# Fitting a nanobody to a helix, edit by edit

We start with a nanobody lying along a helical stretch of its target, a type I restriction modification DNA specificity domain-containing protein from Cyanobacteriota. All structures and binding effects here are computed, so experiments might tell a different story.

The target: MSYPVHPLQDVGESIFQGLSVSRYREKGGVSELIVNVKDLDSIYINQELETIEFSSTANIDRYRLRENDVVIAIRGSLLKSAVVTKTSQGGIAGQNVAIFRPKDVKIVSPGYIAVLMRSVWIKQTFLMLQQRSSTTLPSIRVSEIRSIKVPIPEMDIQNEIVQAFLLLEQYKSLSLEAIRTRENLIETFLAELLER

The starting binder: EVQLVESGGGLVQPGGSLRLSCAASGYDFGDFSMGWYRQAPGKGREFVAAILTLGFTFYADSVKGRFTISRDNSKNTVYLQMNSLRAEDTAVYYCAALDFYGTNKTYWGQGTQVTVSS

Backbone model:
Amino acid sequence: MSYPVHPLQDVGESIFQGLSVSRYREKGGVSELIVNVKDLDSIYINQELETIEFSSTANIDRYRLRENDVVIAIRGSLLKSAVVTKTSQGGIAGQNVAIFRPKDVKIVSPGYIAVLMRSVWIKQTFLMLQQRSSTTLPSIRVSEIRSIKVPIPEMDIQNEIVQAFLLLEQYKSLSLEAIRTRENLIETFLAELLER
Amino acid sequence: EVQLVESGGGLVQPGGSLRLSCAASGYDFGDFSMGWYRQAPGKGREFVAAILTLGFTFYADSVKGRFTISRDNSKNTVYLQMNSLRAEDTAVYYCAALDFYGTNKTYWGQGTQVTVSS
Repeated sequence: MSYPVHPLQDVGESIFQGLSVSRYREKGGVSELIVNVKDLDSIYINQELETIEFSSTANIDRYRLRENDVVIAIRGSLLKSAVVTKTSQGGIAGQNVAIFRPKDVKIVSPGYIAVLMRSVWIKQTFLMLQQRSSTTLPSIRVSEIRSIKVPIPEMDIQNEIVQAFLLLEQYKSLSLEAIRTRENLIETFLAELLER
Repeated sequence: EVQLVESGGGLVQPGGSLRLSCAASGYDFGDFSMGWYRQAPGKGREFVAAILTLGFTFYADSVKGRFTISRDNSKNTVYLQMNSLRAEDTAVYYCAALDFYGTNKTYWGQGTQVTVSS
């Protein structure tokens, strides 16, 4: 019934924090795409990314994202996570995210990890870890990300979980569109009725 | 390449039943999650039901308990059994093949009309 759990570090090739952008930003420098927390709304990063100019002497390549990396918010809006795609690979990870790089995508799906990092039971883990912090802004250390234990079922189950998540996000999106349409009709009616 | 053909729509009285079928071709049927969506005149397309590759099912709240989605991989066919039909179920019903890997692309059939009228 239950699957044995593994620390993320055991199924990751590497787990690291993104670059402190403010320290290395330089007007007129080398232009790079950047991935930050605002880019993690969908579990796949396919949208247009912000460009930041960096000092030509900055060593930023170790923060460069690869396809199938999982980007996890560690400050601010926790429970956001997303997979780096062919569209978003080569971007630079910002400091408010951690990066989980899977050891073998045939054993651990990046999409599955992204879904798990958004789950309620991971949220409970993060809330417990934050209670030790005295800062006003919640944050999670990369060492704590490495130790998070996750179940690793067979790949067909991992893929089914990702499909279920994407379906339910689509359903949520369609429901929100219907609500906005109803709200727009009310506003149109008010405008027409109350127009002097 | 992917072709989806719906059938089984028609006119039915409130409280009646219909069974929709969707025959799939041009692809390995077992590799896709399948769904039913519907669109009433003047409204956006809405989710009705889905069945995933391992057989898990999901339903919109408005149809839960009344509609049942199923698939028969040997016939490359997905079904929607619609019971206790109501006037608000009147719509064109579309079969969908859901490719959530890589492209997040949905393939659509041409639709079948369901009309619930007394």

We number each chain sequentially, without an antibody scheme. The binder's CDR2 covers the target from D156 to L168, with hydrogen bonds to E160. CDR1 and CDR3 meet at target Q163, while the framework reaches target Q170, Y171 and L174. Each variant builds on the current lead, initially this design.

## L52→R

We begin in CDR2 with L52→R, and predicted binding is much weaker. The leucine nestles against target E160, Q163 and A164, whereas with arginine the binder cannot be placed reliably. Despite the nearby glutamate, a long, charged side chain probably fits poorly here.

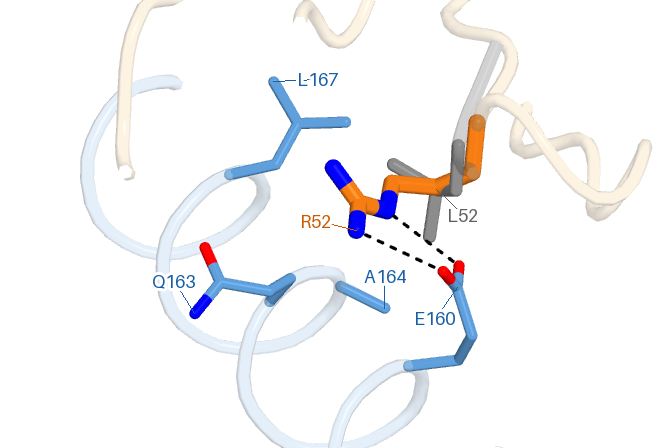
L52→R beside target E160, Q163, A164 and L167, with the old side chain gray, the new one orange and target residues blue. The close-ups each come from a single predicted structure, whose polar contacts are dashed; some don't hold up in repeat predictions, and the text doesn't count them.

## F56→Y

F56→Y, also in CDR2, is predicted to be harmless but brings no gain. Either ring rests against target E160, and the added hydroxyl finds no steady partner on the target. We keep phenylalanine.

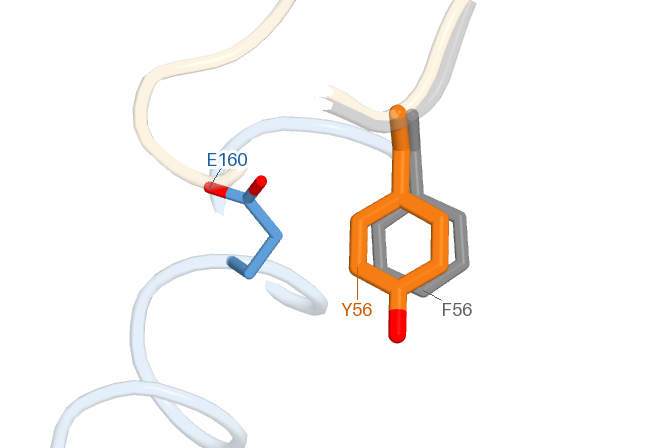
F56→Y beside target E160.

## L52→Y

With L52→Y, predicted binding is far weaker. Leucine's fit against target E160, Q163 and A164 gives way to an uncertain placement. Tyrosine and arginine differ in charge but both exceed leucine in size, which suggests limited room.

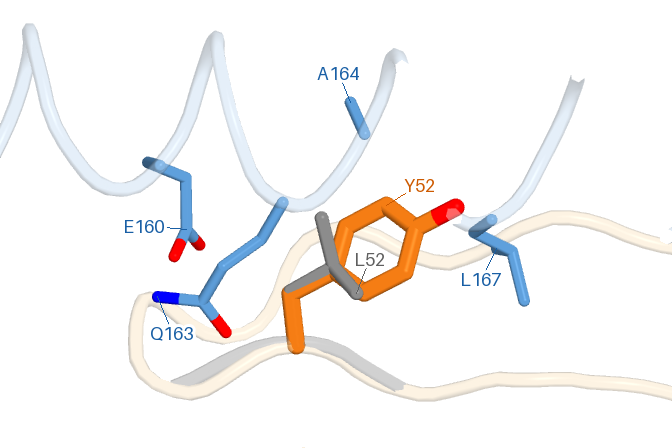
L52→Y, laid onto the earlier design's pose, with target E160, Q163, A164 and L167.

## L54→K

The CDR2 edit L54→K is predicted to be very harmful. Leucine touches target D156, I157 and E160, and its backbone hydrogen-bonds to E160. Lysine might seem a natural partner for those acids, yet no dependable complex emerges. Nonpolar packing may matter more here than opposite charge.

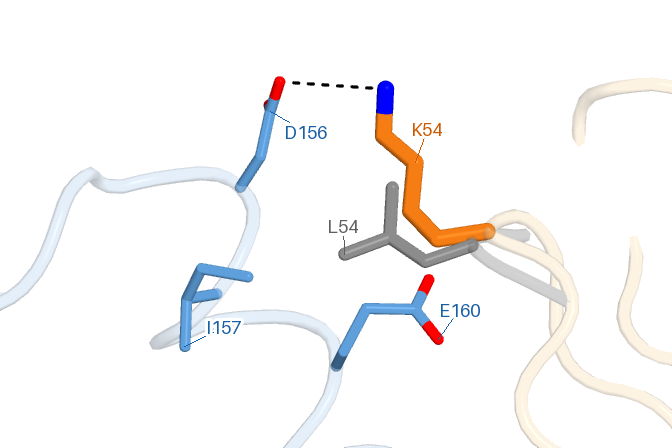
L54→K with target D156, I157 and E160.

## T53→S

Next door, T53→S removes a methyl group, and predicted binding is weaker. Serine keeps threonine's hydrogen bonds to target E160 and adds bonds to Q163, while CDR3 gains contacts too. However, binder F58 loses target A164, and binder D61 loses its backbone bond to target Y171. This mixed exchange does not clearly explain the result.

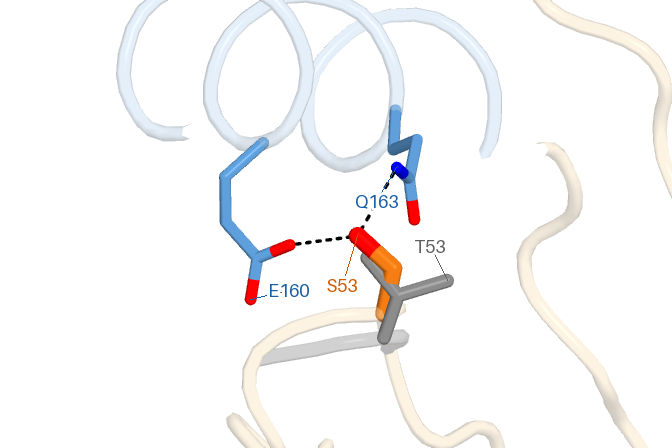
T53→S with target E160 and Q163.

## D31→T

In CDR1, D31→T leaves predicted binding about the same. Neither residue makes lasting contact with the target, which plausibly explains the indifference. The current lead stands.

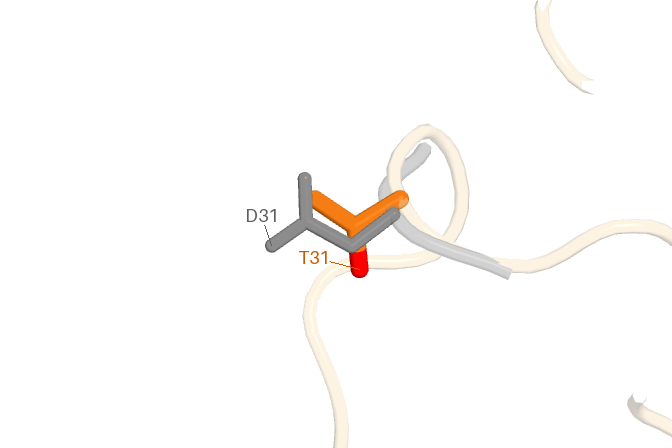
D31→T, with no target residue close enough to draw.

## F58→Y + F100→M

Pair F58→Y in CDR2 with F100→M in CDR3, and predicted binding is much weaker. Binder F58 covers target A164, L167 and L168, and binder F100 covers target Q163, L166 and L167. The variant has no trustworthy placement. Adding a hydroxyl or removing a ring could disturb this greasy patch, but we cannot separate the effects.

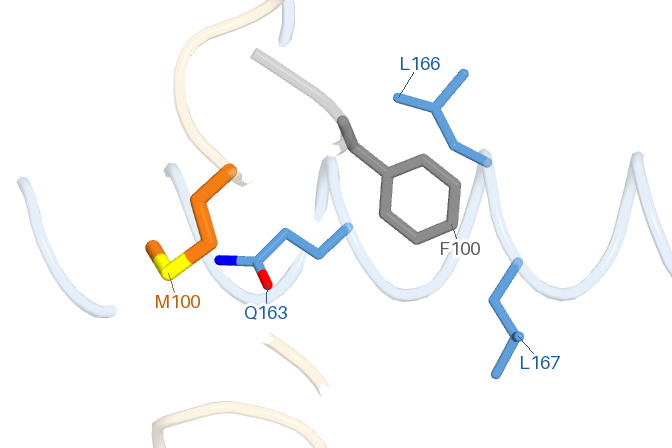
F100→M, laid onto the earlier design's pose, with target Q163, L166 and L167.

## S33→E

S33→E in CDR1 is predicted to be strongly harmful. The small serine hydrogen-bonds to target Q163; with glutamate, the docking becomes uncertain. A longer, charged side chain may be hard to accommodate so close to the helix.

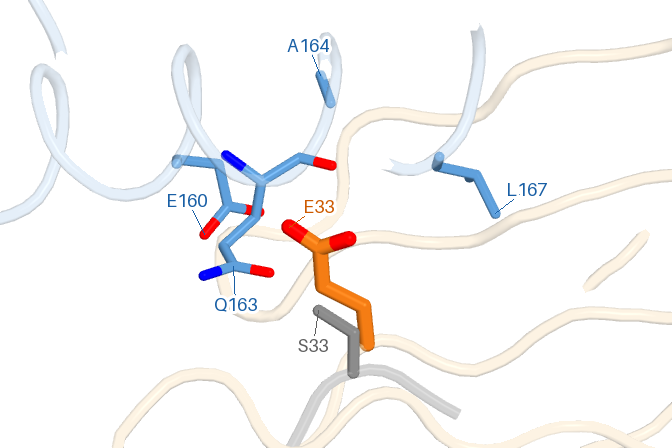
S33→E with target E160, Q163, A164 and L167.

## S33→Y + F100→D

Combining S33→Y + F100→D makes predicted binding far weaker. We give up the serine that bonds to target Q163 and the ring that covers target L166 and L167, and no clear arrangement replaces them. Crowding by tyrosine, a charge beside the leucines, or both could be responsible.

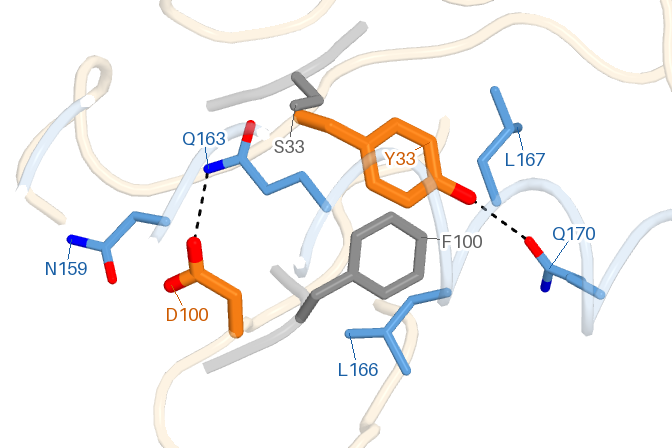
S33→Y + F100→D with target N159, Q163, L166, L167 and Q170.

## F56→P

For F56→P, predicted binding is weaker. The ring that leans on target E160 is gone, and the binder's position is in doubt. Proline restricts the backbone and lacks an amide hydrogen, so it may disturb how CDR2 wraps that glutamate.

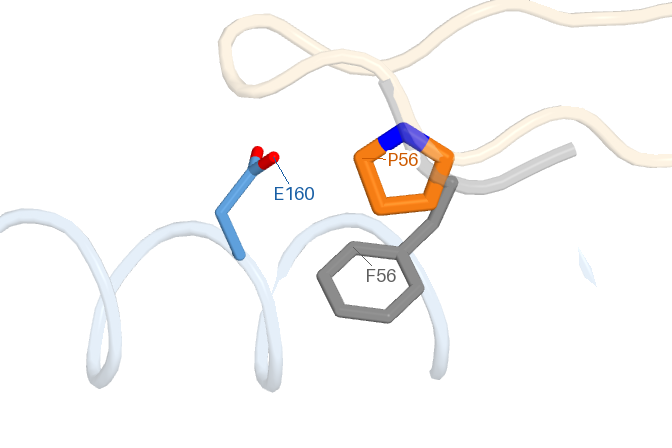
F56→P beside target E160.

## S33→P

S33→P is predicted to be helpful, and this variant becomes the current lead. Proline trades serine's hydrogen bond to target Q163 for packing against it. Binder T53 gains a backbone bond to the same glutamine, and binder Y101 bonds to the backbone of target N159, though binder D61 lets go of target Y171. A compact, rigid ring apparently suits this tight space.

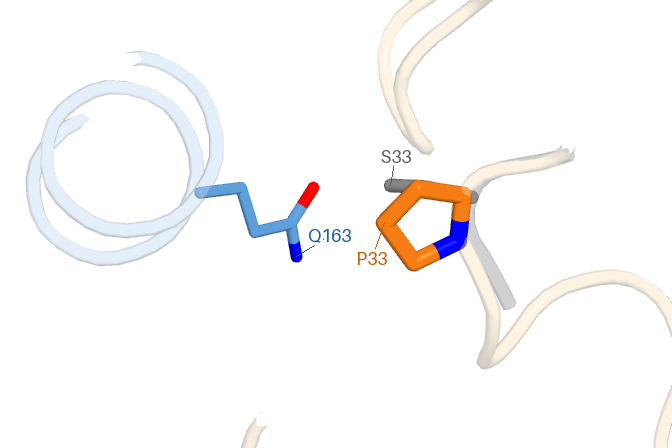
S33→P beside target Q163.

## P33→R + F58→Y

With P33→R + F58→Y, predicted binding is much weaker. Proline's contact with target Q163 and phenylalanine's with target A164, L167 and L168 give way to an unresolved interface. Arginine may be too large, and F58→Y has appeared in an unfavorable pair before, but neither edit is tested alone.

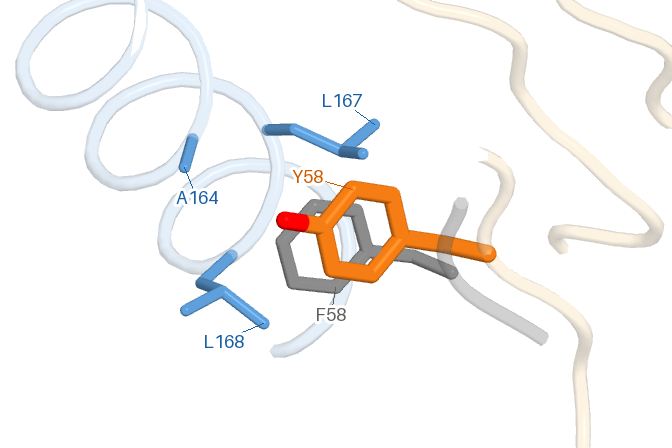
F58→Y with target A164, L167 and L168.

## G102→P

Now take G102→P in CDR3: predicted binding is stronger, and we carry it forward alongside S33→P. Neither glycine nor proline steadily touches the target, so the benefit may come from shaping the loop. Binder Y101 gives up its bond to target N159 and its packing against Q163, and meets target Y44. Binder T53 settles against target Q163, and the backbone of binder F56 bonds to target E160.

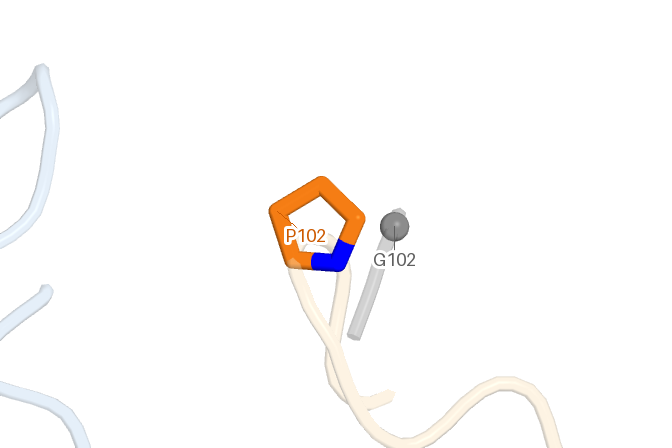
G102→P, with the old binder laid onto the new pose and no target residue close enough to draw.

## L98→H

L98→H, also in CDR3, is predicted to be very harmful. Leucine only grazes target L167 and Q170, while histidine presses against L167 and hydrogen-bonds to Q170. But the binder's framework Y37 loses both its bond and its packing with that glutamine. The new contact may displace a more valuable one, and leucine stays.

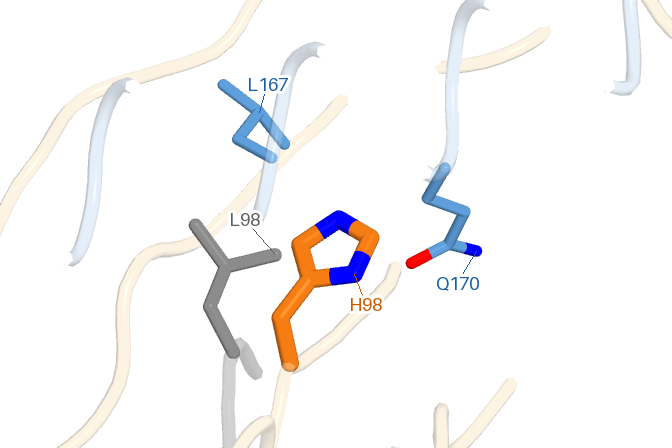
L98→H with target L167 and Q170.

## P33→A

After P33→A, predicted binding is weaker, so we keep proline. Alanine scarcely reaches target Q163, and binder F56 loses its backbone bond to target E160. Being small seems insufficient: proline probably contributes both contact and rigidity.

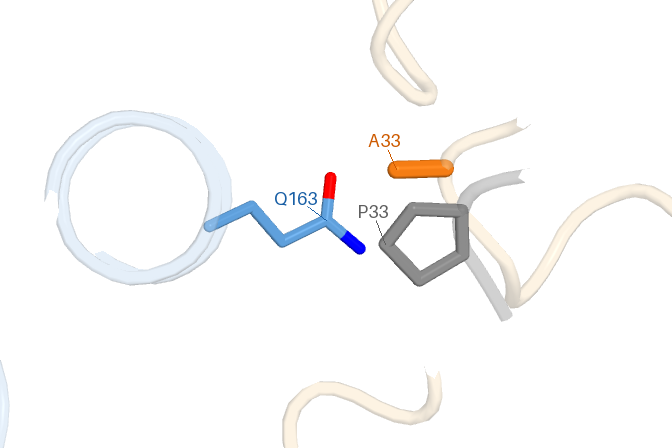
P33→A beside target Q163.

## F56→S + T103→S

Together, F56→S in CDR2 and T103→S in CDR3 are predicted to be helpful, and both enter the current lead. Binder S56 retains the packing and backbone bond with target E160 and adds a side-chain hydrogen bond. Binder position 103 has no steady target contact before or after. A short hydroxyl reaching the carboxylate is an appealing explanation, but no variant isolates it.

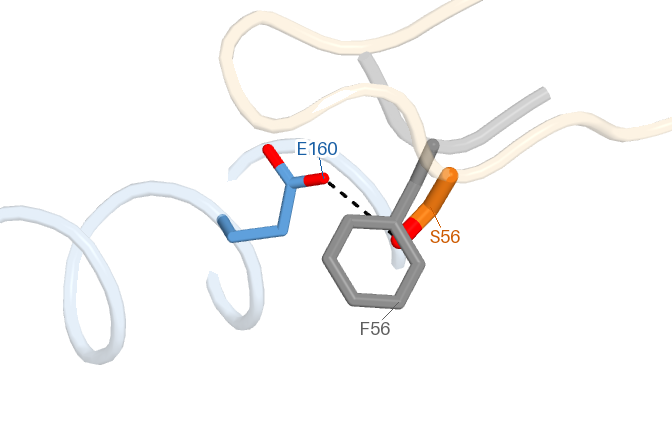
F56→S beside target E160.

## S33→P + F56→S + G102→P + T103→S

These edits give us the best design overall. Its predicted binding is much stronger than the starting design's, and its interface is modelled with confidence.

The final binder: EVQLVESGGGLVQPGGSLRLSCAASGYDFGDFPMGWYRQAPGKGREFVAAILTLGSTFYADSVKGRFTISRDNSKNTVYLQMNSLRAEDTAVYYCAALDFYPSNKTYWGQGTQVTVSS

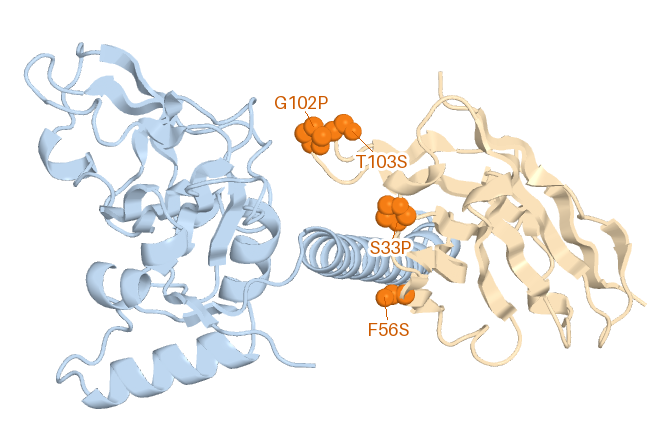
The whole final complex, with the target pale blue, the binder pale orange and side chains that differ from the start as orange spheres.

So what does this target want? Around target E160, the predictions favor hydrogen bonds from the binder's backbone at positions 53 to 56 and from the hydroxyls of T53 and S56, flanked by leucines at 52 and 54. Against target Q163, they favor a compact proline at binder position 33.

The target's L166, L167 and L168 are covered by nonpolar binder residues, notably F58 and F100. Farther along, binder Y37 holds target Q170, and binder F47 meets target Y171. Proline at binder position 102 appears to help indirectly.

In the binder, the predictions argue against bulky or charged residues at 33 and 52, serine at 53, lysine at 54, proline at 56 and histidine at 98. They favor a close fit to the helix, with new hydrogen bonds added where the existing contacts survive.